# Antibody Fv design against a Blautia winged helix-turn-helix protein

Target, a winged helix-turn-helix domain-containing protein from Blautia (possibly a single domain): MDKTLLKEQEPMRIGELYIQSEQHKVLKRDQEVRLTNIEFRILYVLALHQGSILSKEQIYNFVWNGEYLRDDSNITSHIRRLRKKIEDDPSRPEYIQTVRGVGYRMNMVKKE

Starting Fv, numbered sequentially along each chain: VH: QVQLQQSGAELVRPGTSVKISCKASGYNVTQRFIGWVKQRPGHGLEWIGDIHLKEGLTNYNEKFKGKATLTADTSSSTAYMQLSSLTSEDSAVYFCATGNPPHEYWGQGTTLTVSS VL: DIQMTQSSSSFSVSLGDRTTITCKASEDIIKFLAWFQQKPGNAPRLLISGASTLQTGVPSRFSGSGSGKDYTLSITSLQTEDVATYYCQQYLRPPYTFGGGTKLEIK

All structures and binding effects described here were computed, not measured.

## 1. VH Glu55Asp

VH Glu55Asp gave a large predicted loss against the starting design. The CDR-H2 glutamate had rested against Val102, in a strand of the target. With the shorter aspartate, the complex could not be modelled reliably, so the contacts offered no explanation.

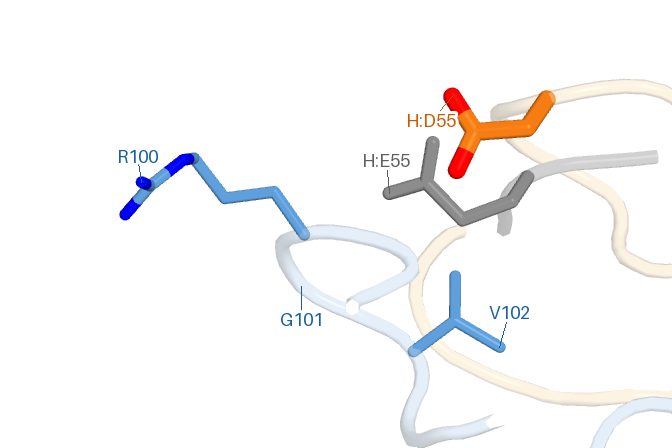
VH Glu55Asp beside target Arg100, Gly101 and Val102, with the old side chain gray, the new one orange and target residues blue. Only one of the repeated predictions is pictured each time, with dashes for its possible hydrogen bonds; only those that persist from model to model count as bonds in the text.

## 2. VL Ile30Pro, Phe32Tyr and Leu92Phe

Together, VL Ile30Pro, Phe32Tyr and Leu92Phe were predicted to improve binding, and the variant became the running best. In CDR-L1, Pro30 gave up isoleucine's contacts with target Leu5 and Leu6 and only grazed target Asn65. Tyr32 still met target Phe62, but also hydrogen-bonded to its backbone and reached Asn65. In CDR-L3, Phe92 covered both Tyr44 and Leu48 on a target helix, where leucine had met only Leu48.

VL Lys31 and Tyr91 also gained hydrogen bonds to Asn65, and Tyr91 settled against Phe62. Broader aromatic packing and new polar bonds plausibly helped, though no single mutation could be credited.

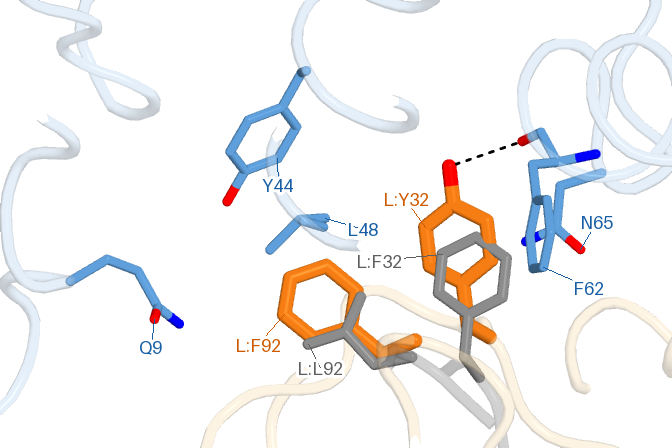
VL Leu92Phe and Phe32Tyr with target Gln9, Tyr44, Leu48, Phe62 and Asn65.

## 3. VH Asn100Asp with VL Gly50Trp and Phe92Val

With VH Asn100Asp, VL Gly50Trp and VL Phe92Val, predicted affinity fell sharply. Previously, Asn100 in CDR-H3 had hydrogen-bonded to target Gln58, Gly50 in CDR-L2 had brushed target Asn65, and Phe92 had covered target Tyr44 and Leu48. No dependable pose emerged for the variant. An acid near target Glu57, added bulk at VL 50 or the missing ring at VL 92 could each have contributed.

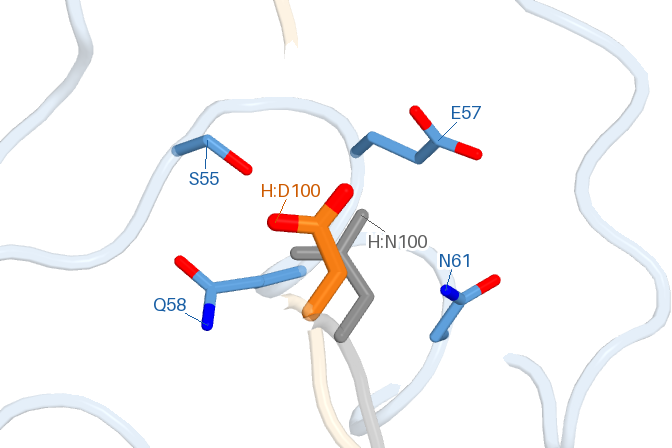
VH Asn100Asp with target Ser55, Glu57, Gln58 and Asn61.

## 4. VL Asp28Ser

VL Asp28Ser was superior by the score and was carried forward. The CDR-L1 aspartate had made only marginal contact with Gln9, in a target loop. Serine hydrogen-bonded to Gln9 through both backbone and side chain, and VL Pro30 came to rest against target Leu5 and Gln9. A small neutral residue probably suited this spot, since the aspartate had lain near the like-charged target Glu8 in the starting design.

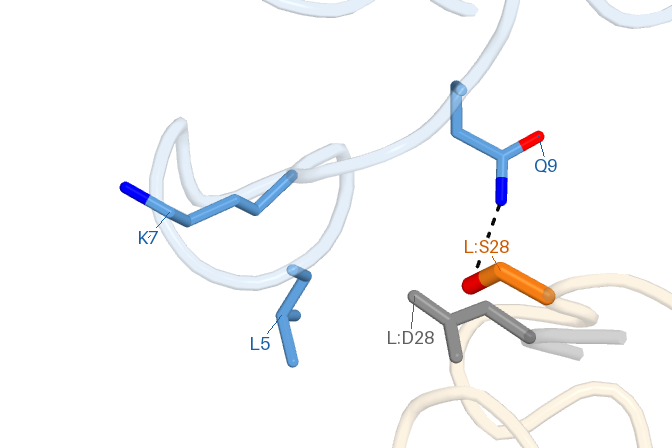
VL Asp28Ser with target Leu5, Lys7 and Gln9.

## 5. VL Tyr96Asn

VL Tyr96Asn was predicted to impair binding. The CDR-L3 tyrosine had lain against target His49 and hydrogen-bonded to it, whereas asparagine, apparently too short, held no lasting contact. VL Tyr91 also lost target Phe62. VL Phe92 gained contact with Phe62 and a backbone hydrogen bond to His49, but these did not compensate.

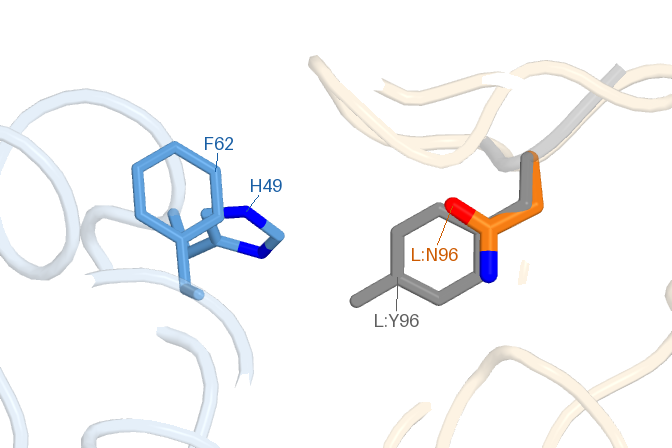
VL Tyr96Asn with target His49 and Phe62.

## 6. VH Phe33Tyr and Gly99Ser with VL Pro30Ser

Combining VH Phe33Tyr, VH Gly99Ser and VL Pro30Ser produced a large predicted loss. Phe33 in CDR-H1 had spanned target Ile53, Gln58 and Val102. Tyrosine kept Gln58 and hydrogen-bonded to the Ile53 backbone, but lost the packing with Ile53 and Val102. Ser99 in CDR-H3 turned a faint Gln58 contact into a backbone hydrogen bond, while Ser30 left target Leu5 and only skimmed Gln9 and Asn65.

VH Asn59 lost both target Ser52 and its own bond to the Ile53 backbone, and VH Asn100 lost Gln58. The new hydrogen bonds seemed to come at the expense of existing ones and of nonpolar packing.

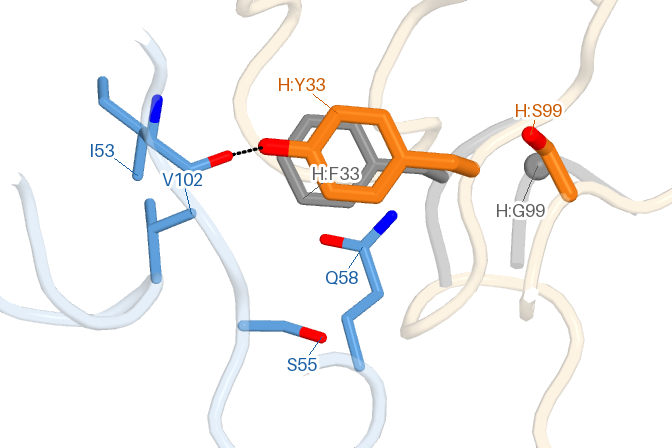
VH Phe33Tyr and Gly99Ser with target Ile53, Ser55, Gln58 and Val102.

## 7. VH Glu55Ser

VH Glu55Ser left predicted affinity essentially unchanged and was not adopted. Serine retained only a trace of glutamate's contact with target Val102, so that contact was probably worth little. Shortening alone therefore seemed unlikely to explain the aspartate result in step 1.

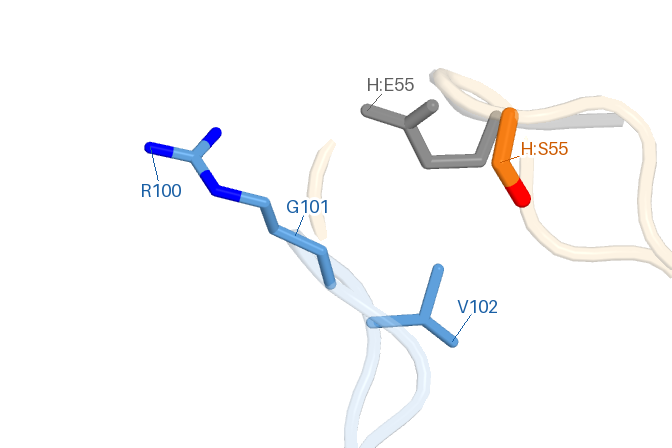
VH Glu55Ser with target Arg100, Gly101 and Val102.

## 8. VH Phe33Met, Leu57Trp and Asn100Asp

The combination of VH Phe33Met, Leu57Trp and Asn100Asp was far inferior by the score. Met33 kept target Gln58 but lost Ile53 and Val102. In CDR-H2, Trp57 kept Ile53 and traded Val102 for target Ser55, Val99 and Gly103. Asp100 still touched Gln58 but placed a negative charge near target Glu57, and VL Ser28 lost its backbone bond to target Gln9. Repulsion and the missing phenyl ring may have outweighed tryptophan's wider reach.

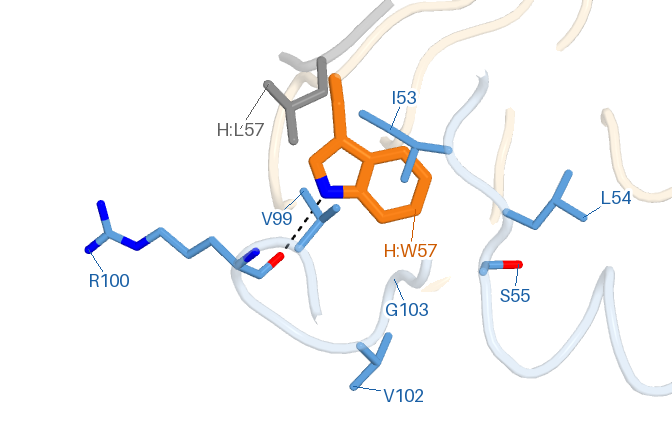
VH Leu57Trp with target Ile53, Ser55, Val99, Val102 and Gly103.

## 9. VH Asn100Asp with VL Tyr32Leu and Tyr96Trp

A large predicted loss followed VH Asn100Asp, VL Tyr32Leu and VL Tyr96Trp. Asn100 had leaned on target Gln58, while Tyr32 and Tyr96 had hydrogen-bonded to the target's Phe62 backbone and His49, respectively. The variant's placement was too uncertain to read contacts from. It lacked both hydroxyls and again carried the acid at VH 100, and these possible costs could not be separated.

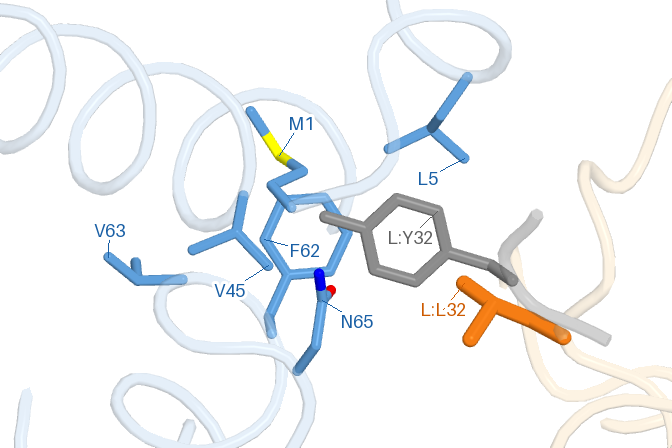
VL Tyr32Leu with target Leu5, Val45, Phe62, Val63 and Asn65.

## 10. VH Asn100Gly

VH Asn100Gly brought a large predicted gain and became the running best. Asparagine had rested against Gln58 on a target helix, whereas glycine hydrogen-bonded to it through the backbone. Removing the side chain may have let CDR-H3 sit closer or adopt a more favorable shape. Aspartate, tried only in combinations, would have offered neither advantage.

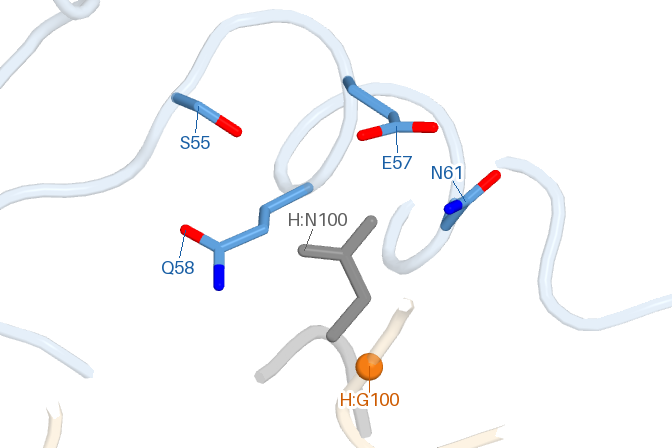
VH Asn100Gly with target Ser55, Glu57, Gln58 and Asn61.

## 11. VH Glu55Asp with VL Thr53Val and Arg93Thr

VH Glu55Asp, VL Thr53Val and VL Arg93Thr together were predicted to impair binding severely. Asp55 kept target Val102 but lost Gly101. Val53 in CDR-L2 firmed up a weak contact with target Gly66, Thr93 in CDR-L3 met target Leu48 as arginine had, and VH Leu57 gained Val102. These modest shifts did not explain the loss, although step 1 made the aspartate a suspect.

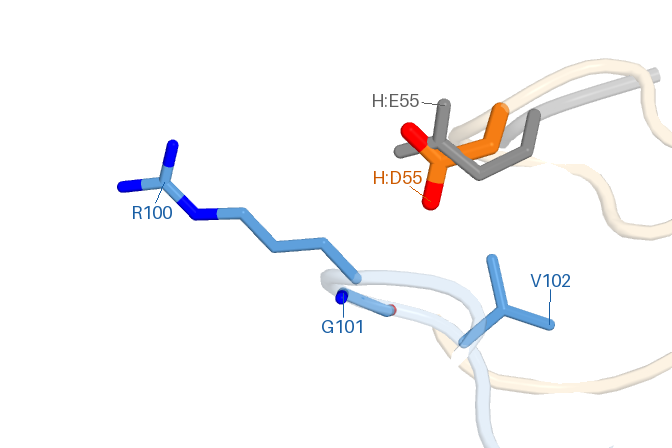
VH Glu55Asp with target Arg100, Gly101 and Val102.

## 12. VH His52Pro and Leu57Tyr with VL Arg93Asn

Predicted affinity fell steeply with VH His52Pro, VH Leu57Tyr and VL Arg93Asn. The original residues had contacted target Val102, Ile53 and Leu48, respectively. The variant yielded no trustworthy complex, so distortion of CDR-H2 by proline remained only one possible cause.

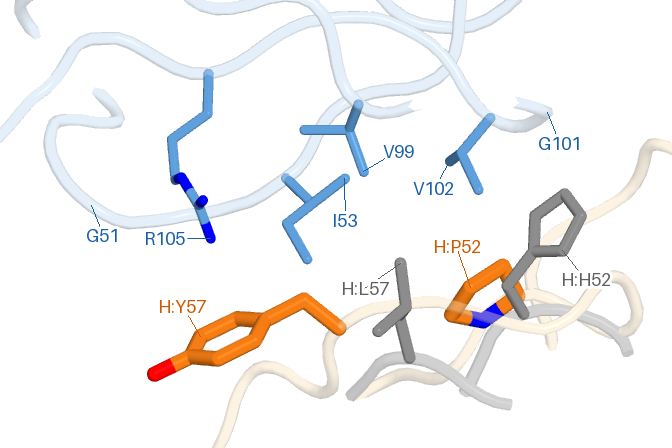
VH Leu57Tyr and His52Pro, laid onto the earlier design's pose, with target Ile53, Val99, Gly101, Val102 and Arg105.

## 13. VL Tyr96Phe

VL Tyr96Phe was inferior to the running best by the score. The ring still lay against target His49 and Phe62, but its hydrogen bond to His49 was gone. As in step 5, a new backbone bond from VL Phe92 to His49 did not make up the difference. With the packing preserved, the result pointed to the tyrosine hydroxyl.

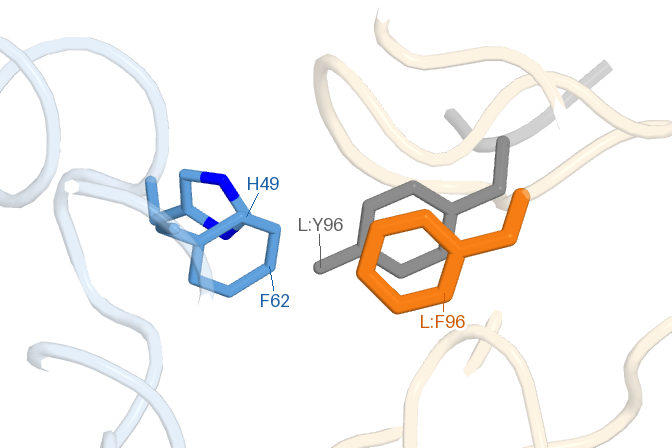
VL Tyr96Phe with target His49 and Phe62.

## 14. VL Phe92Pro

For VL Phe92Pro, the predicted loss was large. Phenylalanine had bridged target Gln9, Tyr44 and Leu48, while proline only brushed Leu48 and His49. VL Tyr96 also lost target Phe62, although VH Leu57 gained target Val102. This largely nonpolar patch appeared to favor a big side chain, and proline may also have strained CDR-L3.

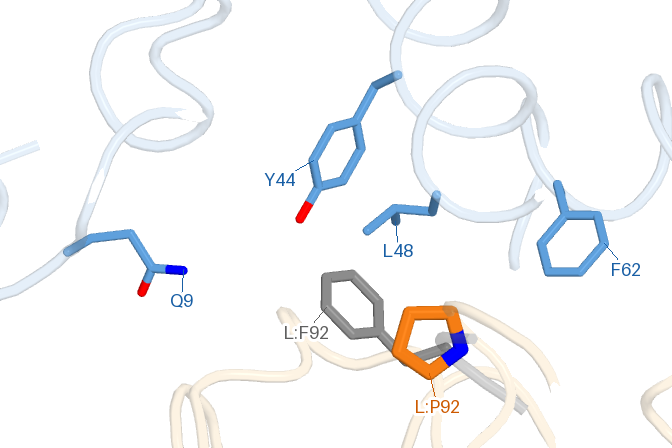
VL Phe92Pro with target Gln9, Tyr44, Leu48 and Phe62.

## 15. VL Arg93Lys

VL Arg93Lys made no appreciable difference to predicted binding, and arginine was retained. Both residues lay against target Leu48, presumably through their long aliphatic stems, so arginine's guanidinium group seemed dispensable.

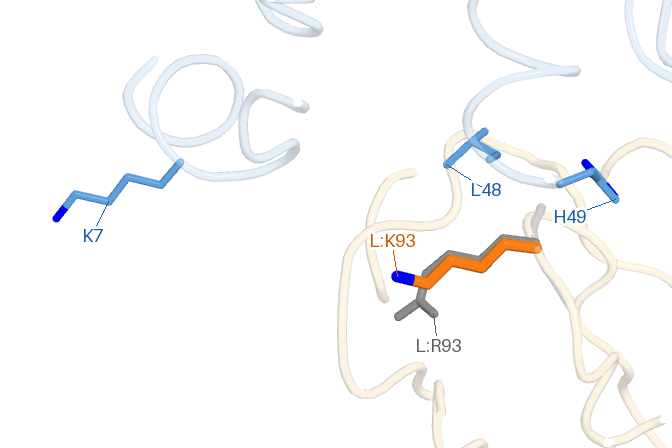
VL Arg93Lys with target Lys7, Leu48 and His49.

## 16. VH His52Val

Predicted affinity fell with VH His52Val. Valine contacted target Val102 just as histidine had, and VL Ser28 gained contact with target Glu8. The contacts did not account for the loss, though histidine's flat ring may have fitted better.

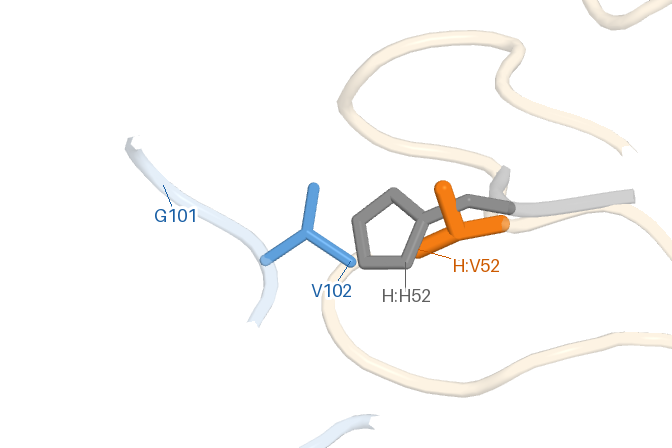
VH His52Val with target Gly101 and Val102.

## The final design and what the target wants

The best design overall came from step 10. It carried VH Asn100Gly and VL Asp28Ser, Ile30Pro, Phe32Tyr and Leu92Phe, and was far superior to the start by the score, with a confidently modelled interface.

Final sequence: VH: QVQLQQSGAELVRPGTSVKISCKASGYNVTQRFIGWVKQRPGHGLEWIGDIHLKEGLTNYNEKFKGKATLTADTSSSTAYMQLSSLTSEDSAVYFCATGGPPHEYWGQGTTLTVSS VL: DIQMTQSSSSFSVSLGDRTTITCKASESIPKYLAWFQQKPGNAPRLLISGASTLQTGVPSRFSGSGSGKDYTLSITSLQTEDVATYYCQQYFRPPYTFGGGTKLEIK

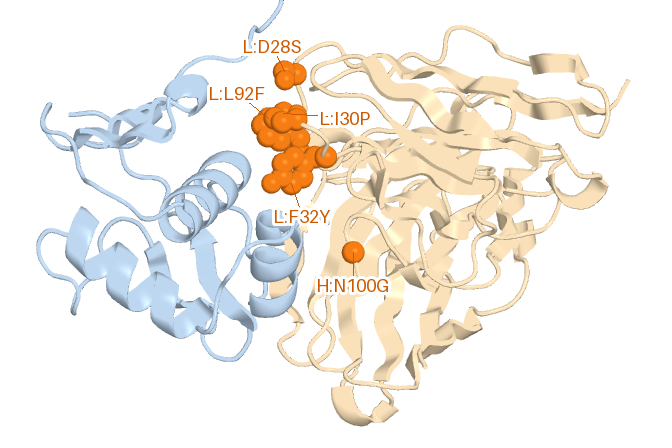
The whole final complex, with the target pale blue, the binder pale orange and side chains that differ from the start as orange spheres.

On VL, the predictions favored aromatic residues against the target's helices: Phe92 over Tyr44 and Leu48, Tyr96 with its hydroxyl bonded to His49, and Tyr32 and Tyr91 around Phe62 and Asn65. A long basic residue at VL 93 served against Leu48. Serine was preferred to aspartate at VL 28, although its bonds to target Gln9 did not persist in the final model.

On VH, they favored glycine at 100, with its backbone bonded to target Gln58. Phe33, His52 and Leu57 covered the target's Ile53 and Val102 patch, Asn59 bonded to the Ile53 backbone, and Arg32 formed a salt bridge with target Glu57. VH 55 accepted glutamate or serine.

Single mutations argued against aspartate at VH 55, valine at VH 52, proline at VL 92 and losing the hydroxyl at VL 96. Aspartate at VH 100 and replacements for VH Phe33 also accompanied large predicted losses, but only in combinations, so the case against them was less certain.